Engineer: The target is a serine protease inhibitor from Candolleomyces, possibly just one domain of it: MTLENGTYIIINQLTKGPIGGAEQVGDLSKVISLPGGVRPPLWKLTKERDGLYRLTQEPGAPVEIDRLLFLSDRDEDKDRATWKVEHVPQQGRNAYIITNAKSDGPSSGWVVTDYELYTQVAVRPLIVFPTYPPRYPPGEVFDIVRVNSDDDAN

The starting design is a 68-residue minibinder: MSEIKKEYEKVMNEFIKDVKKNGDKASDIVPRVPPGFFESLKTKKALELQLKLLKEGYKEYKKEVKNQ

Co-folded model of the target and the binder:
């Protein structure tokens, strides 16, 4: 299943809450887990080719720095917004894993490792359970849900 | 090494042994502890959660194998 170009919220299955950048300091902000009651940050997704998507939370690109996920406004990071987004329908209609686009070895991906709110999303090699089909721990799985399938009038 | 870390490694090792014993041909689908995994967990509570999640995944794997 292919994600259409558009605006989405990204919800982690472990915390059941949205993720997004907060507390921008300079050109970076941390991508963190947020409470379910807050207004969810909006992510723009643009398909580049099979399984690869450009993700941005205006204007930041999601980049890994030292195994942690940041949104970066830096010019040198504008090309780092591309990630592999793979559907895992066995874990939900809108369930996906998000992994490094350049990895040929074990995939490093977005993971939330704790229920504690405001925990920064990590970028780590993923744990996979070899069921048929394969399954992932819920901290590694994100619901990517399109917002406003109509227009922004409402 | 904490007691919870030791238990995690024990459960993971049992899981890996069962996957290999059952003759699964999916070579890239063997569970493992990722590099830096324990260092990334800041609290005992986070590690306890990860152990719970591993046990649940292993339990689901065993159910699926038994039903095959």

How does it sit?

Analyst: It has two helices joined by a long loop, and the prediction finds no reliable place for it on the target. Structures and outcomes here are all computed: a score for the predicted interface settles each comparison, with no experiment behind it. Each trial swaps binder residues in the template, the best design so far.

Engineer: What does Pro34Gly + Leu41Phe + Gln50Lys + Tyr61Phe do?

Analyst: It is inferior by the score. The first two swaps are in the loop and the others in the second helix. Neither design docks convincingly, so contacts cannot explain the difference.

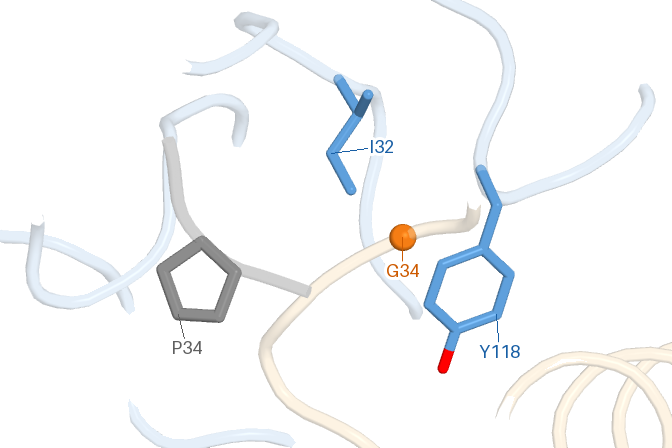
Pro34Gly near target Ile32 and Tyr118, with the old binder laid onto the new pose, the old side chain gray, the new orange and target residues blue. Each close-up shows one of several predicted models, with close polar atoms joined by dashes; the description keeps to bonds found in a majority of the models.

Engineer: And Leu41Ile alone?

Analyst: Also inferior. Moving the branch point of this loop side chain leaves the placement uncertain, and the starting design remains the template.

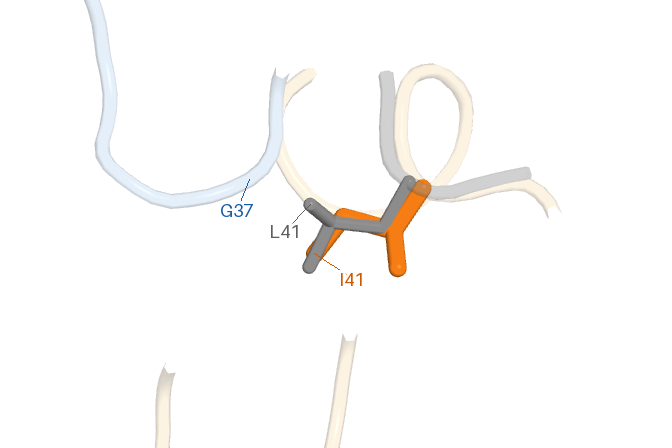
Leu41Ile near target Gly37, with the old binder laid onto the new pose.

Engineer: What about Ala26Asn + Glu60Gln?

Analyst: The pair is superior by the score and becomes the template. A credible pose appears, with Asn26 in the loop grazing target Pro130, Thr131 and Tyr132, and Gln60 in the second helix resting against Thr131. Neutral amides may suit this uncharged stretch, though I cannot separate their contributions.

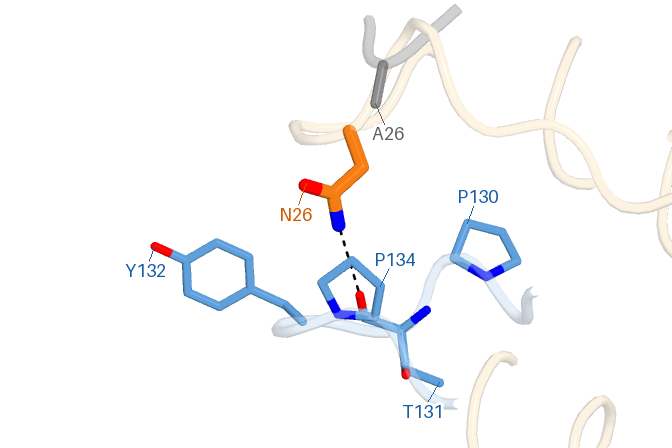
Ala26Asn with target Pro130, Thr131, Tyr132 and Pro134.

Engineer: How does Leu53Ser fare?

Analyst: By the score it is far inferior. Leu53, in the second helix, lies against target Pro138, and with serine the pose becomes unreliable. This template seems to depend on that nonpolar contact.

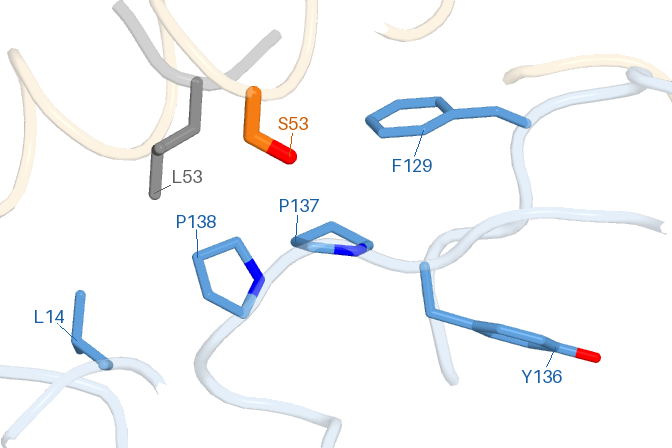
Leu53Ser with target Leu14, Phe129, Pro137 and Pro138.

Engineer: And Leu49Ile, a turn earlier?

Analyst: It is inferior. Leu49 nestles against target Leu14 and Tyr115, whereas the variant has no clear placement. Isoleucine is similarly hydrophobic but branches nearer the backbone, which may fit this template less well.

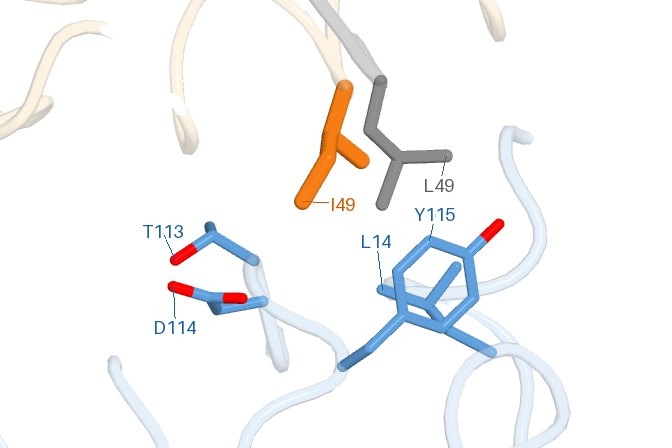
Leu49Ile with target Leu14, Thr113, Asp114 and Tyr115.

Engineer: What comes of Lys25Arg + Pro34Leu + Gln50Glu + Glu64Ile?

Analyst: A far inferior design, without a dependable pose. All four original residues touch the target: Lys25 meets Tyr132, Pro34 meets Pro125 and Ile127, and Gln50 hydrogen-bonds to the Thr113 backbone. Glu64 packs against Thr131, bonds to the Tyr132 backbone and forms a salt bridge with Arg135. Isoleucine cannot make those polar links, but any of the swaps could contribute.

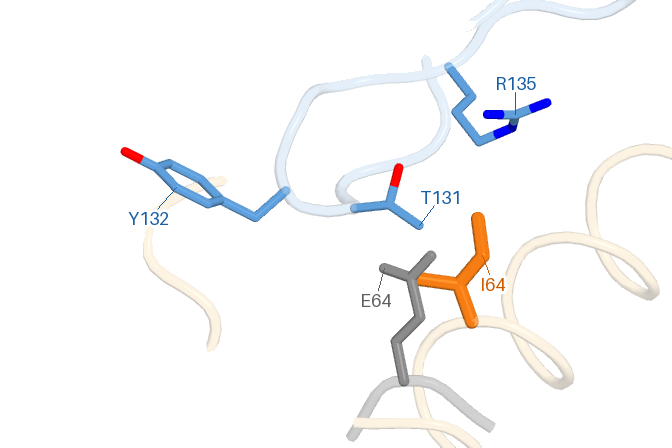
Glu64Ile with target Thr131, Tyr132 and Arg135.

Engineer: And Tyr8Gly + Pro31Trp + Leu41Tyr + Leu53Tyr?

Analyst: The score rates it far inferior, and the docking is again uncertain. In the template, Pro31, Leu41 and Leu53 lie against target Pro130, Thr113 and Pro138 respectively, while Tyr8 brushes Ile127. Three bulky rings might crowd the interface, and glycine might loosen the first helix.

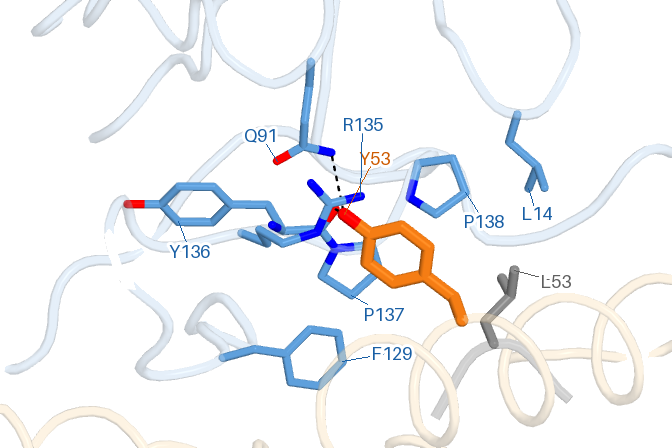
Leu53Tyr with target Leu14, Phe129, Tyr136, Pro137 and Pro138.

Engineer: What happens with Leu53Ser + Gly57Ala?

Analyst: It is inferior, though it holds a pose, unlike Leu53Ser alone. Ser53 only skims target Phe129, Pro137 and Pro138, while Ala57 packs against Phe129, which glycine hardly reaches. That methyl group may partly compensate. Elsewhere, Ile29 loses target Pro134, Tyr61 loses Pro130, and Gln50 gives up its hydrogen bond.

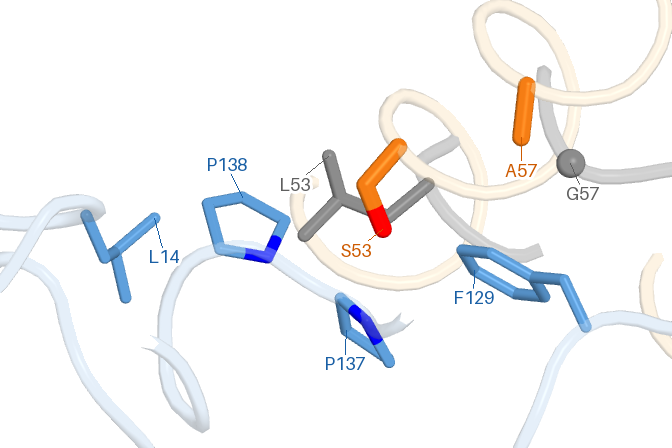
Leu53Ser + Gly57Ala with target Leu14, Phe129, Pro137 and Pro138.

Engineer: How about Val33Leu?

Analyst: Inferior by the score. Neither side chain at this loop position touches the target consistently, so the contacts offer no explanation.

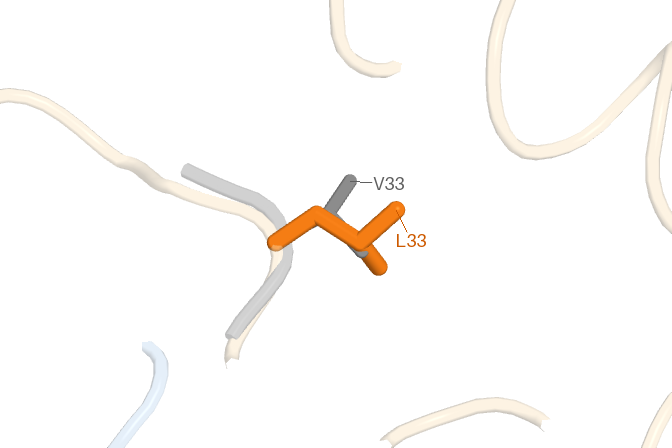
Val33Leu, with no target residue close enough to draw.

Engineer: And Gly57Ala by itself?

Analyst: It comes out inferior. Alanine again reaches target Phe129, and the binder's Phe15 and Ile16 pick up Thr131 and Pro130. However, Ile29 leaves Val128, and the Gln50 bond and Tyr61 packing disappear again. The methyl group may shift the binder at the expense of existing contacts.

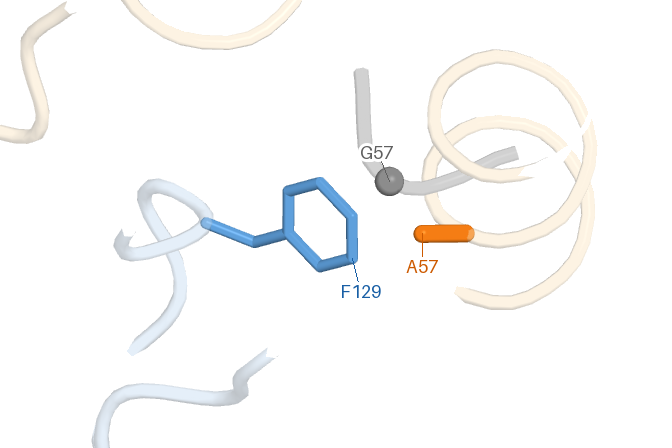
Gly57Ala with target Phe129.

Engineer: What about Asp24Tyr + Pro31Met + Leu49Ile + Leu53Ser?

Analyst: This is far superior by the score, and all four swaps enter the template. Asp24 has no lasting contact, but Tyr24 packs against target Tyr132. Met31 spreads across Val128, Phe129 and Pro130, where proline reaches only Pro130. Ile49 keeps Leu14 and Tyr115, and Ser53 makes only glancing contact around Pro138.

Binder Asn26 and Lys45 also gain packing, against Pro130 and Tyr115, while the Gln50 bond, Tyr61 packing and Glu64 salt bridge go. Since Leu49Ile and Leu53Ser each lose alone, the added nonpolar surface in the loop is a plausible cause, but neither loop swap is isolated.

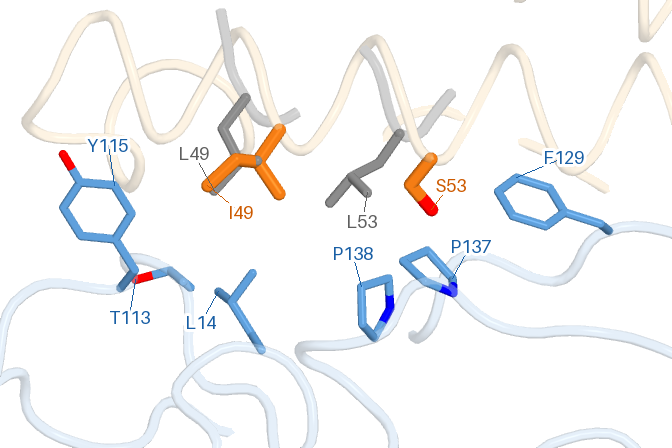
Leu49Ile + Leu53Ser with target Leu14, Tyr115, Phe129, Pro137 and Pro138.

Engineer: Where does Tyr61Val land?

Analyst: It is far inferior. Tyr61 now only brushes target Pro130 and Thr131, yet with valine the pose is no longer trustworthy. Such light contact hardly explains that; the ring may support the binder's own fold.

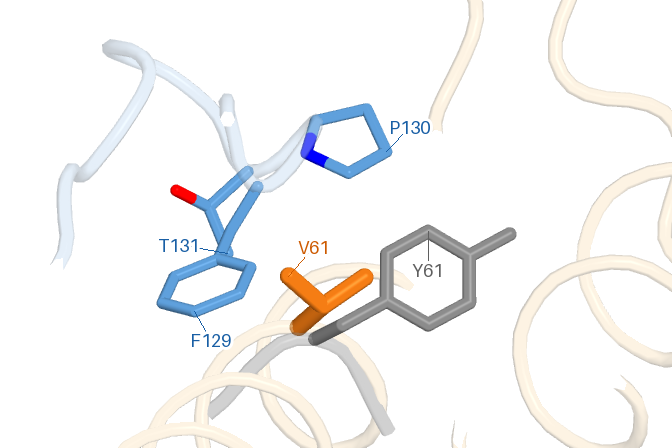
Tyr61Val with target Phe129, Pro130 and Thr131, the variant laid onto the earlier design's pose.

Engineer: And Arg32Ser + Leu41Val + Lys45His + Glu64Asp?

Analyst: The score marks it inferior. Ser32 retains only a faint touch on target Ile127, and Val41 grazes Thr113 where leucine packs against it. His45 keeps Tyr115. Asp64 preserves the bond to the Tyr132 backbone but packs against Tyr132 instead of Thr131. Although Thr43 and Tyr61 gain contacts, Tyr24 loses Tyr132. Shorter side chains may loosen the fit overall.

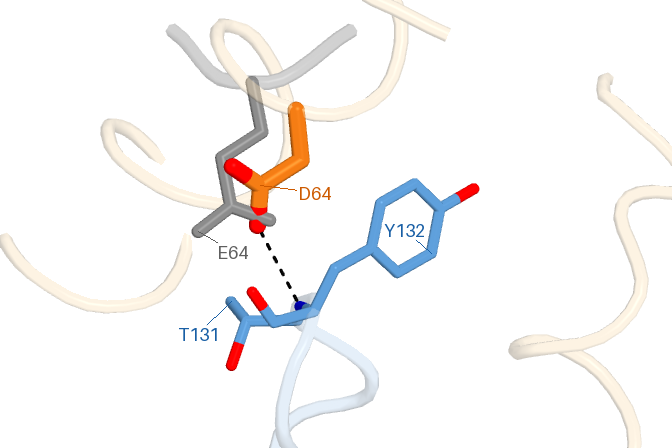
Glu64Asp with target Thr131 and Tyr132.

Engineer: What does Gly57Ala do on this template?

Analyst: Here it is superior by the score, and it is carried forward. Alanine packs against target Phe129 as before. Binder Lys42 and Thr43 gain Asp114 and Ala46 gains Tyr115, while Pro34 leaves Pro125 and Leu41 leaves Thr113. This template already lacks the Gln50 bond and Tyr61 packing that the swap costs in earlier trials, which may explain the reversal.

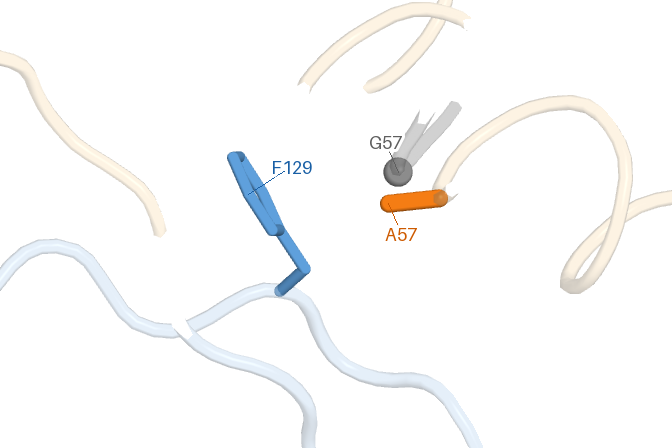
Gly57Ala with target Phe129.

Engineer: How does Pro34Met compare?

Analyst: It is far inferior, with no settled placement. Pro34 sits against target Arg124 and Ile127. Its ring also restricts the backbone, so a flexible methionine may leave the loop less well shaped.

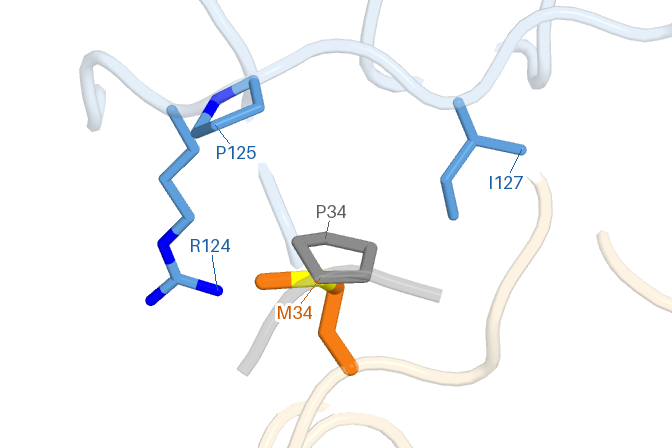
Pro34Met with target Arg124, Pro125 and Ile127.

Engineer: And Phe37Asn, further along the loop?

Analyst: Far inferior by the score. Asparagine still touches target Ile127, but a small amide is probably a poorer partner for it than a phenyl ring. Asn26 also loses its packing on Pro130 and its hydrogen bond to the Thr131 backbone, despite new contacts from Met12, Ile49 and Tyr61.

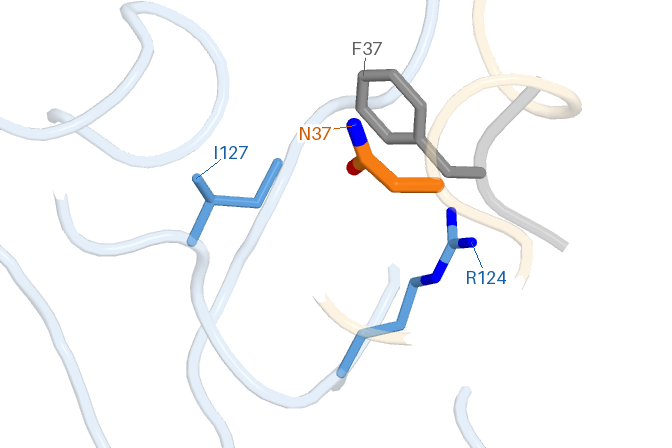
Phe37Asn with target Arg124 and Ile127.

Engineer: What about Lys25Ile + Asn26Tyr + Met31Trp + Ala46Thr?

Analyst: The combination is far inferior, even though several contacts grow. Tyr26 covers target Pro130 through Tyr132, Trp31 spans Ile127 through Pro130, and Thr46 hydrogen-bonds to Asp114 and the Tyr115 backbone. But position 25 lets go of Tyr132, position 26 loses its bond to Thr131, and Phe15 comes off Phe129. Extra bulk may be displacing better-fitting contacts, though no single swap can be blamed.

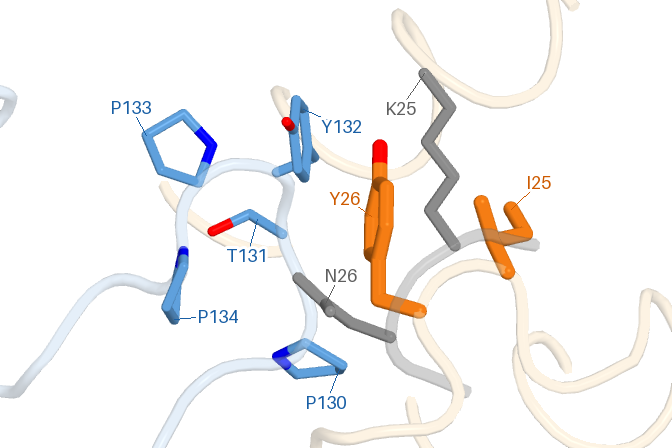
Asn26Tyr + Lys25Ile with target Pro130, Thr131, Tyr132, Pro133 and Pro134.

Engineer: What does Glu64Ser give?

Analyst: A far inferior score and a doubtful pose. Glu64 lies against target Thr131 and bonds to the Tyr132 backbone. Serine is probably too short to do so, whereas aspartate keeps that bond in its trial.

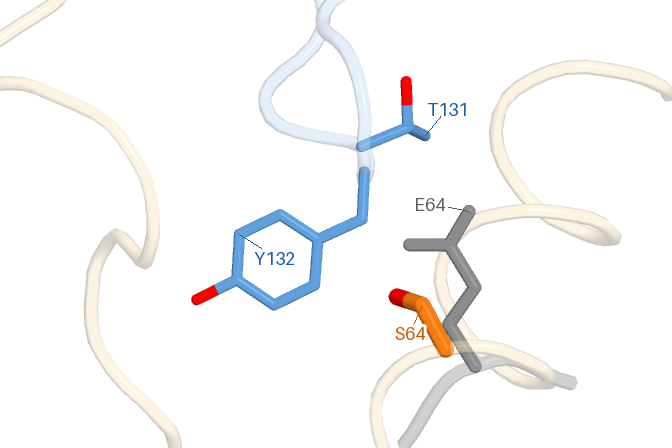
Glu64Ser with target Thr131 and Tyr132.

Engineer: And Tyr8Ile + Phe37Ser?

Analyst: That is far inferior too. Position 8 loses its light touch on target Ile127, while Ser37 still meets it. Met12 and Tyr24 gain contacts, but Lys25 leaves Tyr132 and Asn26 loses the same contacts as with Phe37Asn. That repetition suggests the Phe37 ring helps position the loop, although Tyr8Ile may contribute.

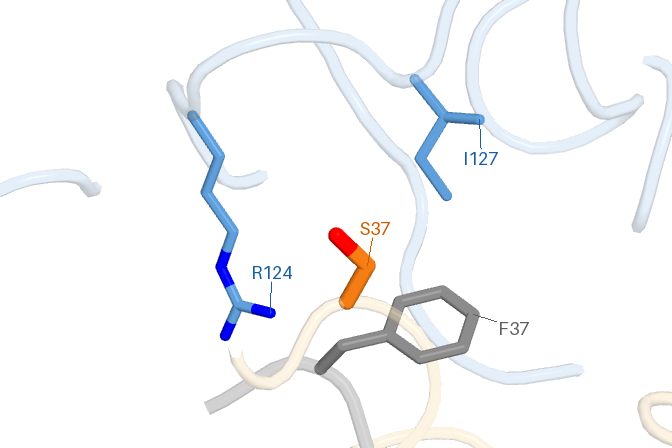
Phe37Ser with target Arg124 and Ile127.

Engineer: Which design is best overall?

Analyst: The one carrying Asp24Tyr + Ala26Asn + Pro31Met + Leu49Ile + Leu53Ser + Gly57Ala + Glu60Gln. It is far superior to the start by the score, and its interface is predicted with confidence.

Its sequence is: MSEIKKEYEKVMNEFIKDVKKNGYKNSDIVMRVPPGFFESLKTKKALEIQLKSLKEAYKQYKKEVKNQ

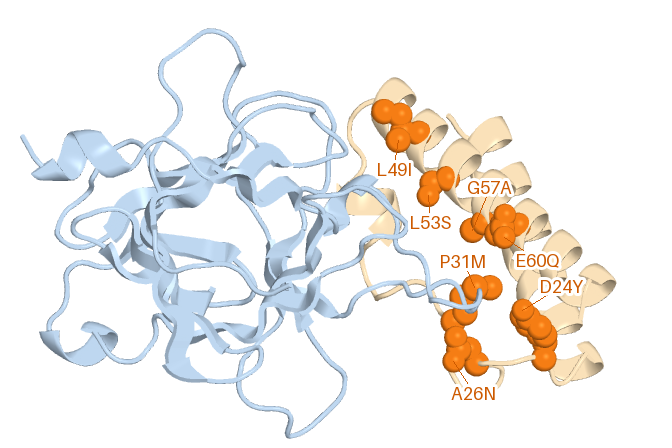
The whole final complex, with the target pale blue, the binder pale orange and side chains that differ from the start as orange spheres.

Engineer: So what does this target want from a binder?

Analyst: The predictions favor nonpolar cover over the target loop from Ile127 to Pro134. Binder Pro34 and Phe37 meet Ile127, while Phe15, Val19, Ile29, Met31, Leu54 and a small Ala57 surround Phe129 and Pro130. Tyr24 and Lys25 lie against Tyr132, and Gln60 against Thr131. Asn26 and Glu64 supply polar groups that reach the backbone of Thr131 and Tyr132.

At a second patch, binder Lys45, Ala46 and Ile49 pack against target Tyr115, with Ile49 also reaching Leu14. The backbone of Lys42 and Thr43, along with the Thr43 hydroxyl, hydrogen-bonds to target Asp114, and Ser40 bonds to Arg124.

The predictions argue against small polar residues at binder position 37, replacing Pro34, shrinking Tyr61 or Glu64, and adding several bulky rings at once. At positions 49, 53 and 57, the favored side chain depends on the rest of the design, so a swap that loses on one template can still belong in a later one.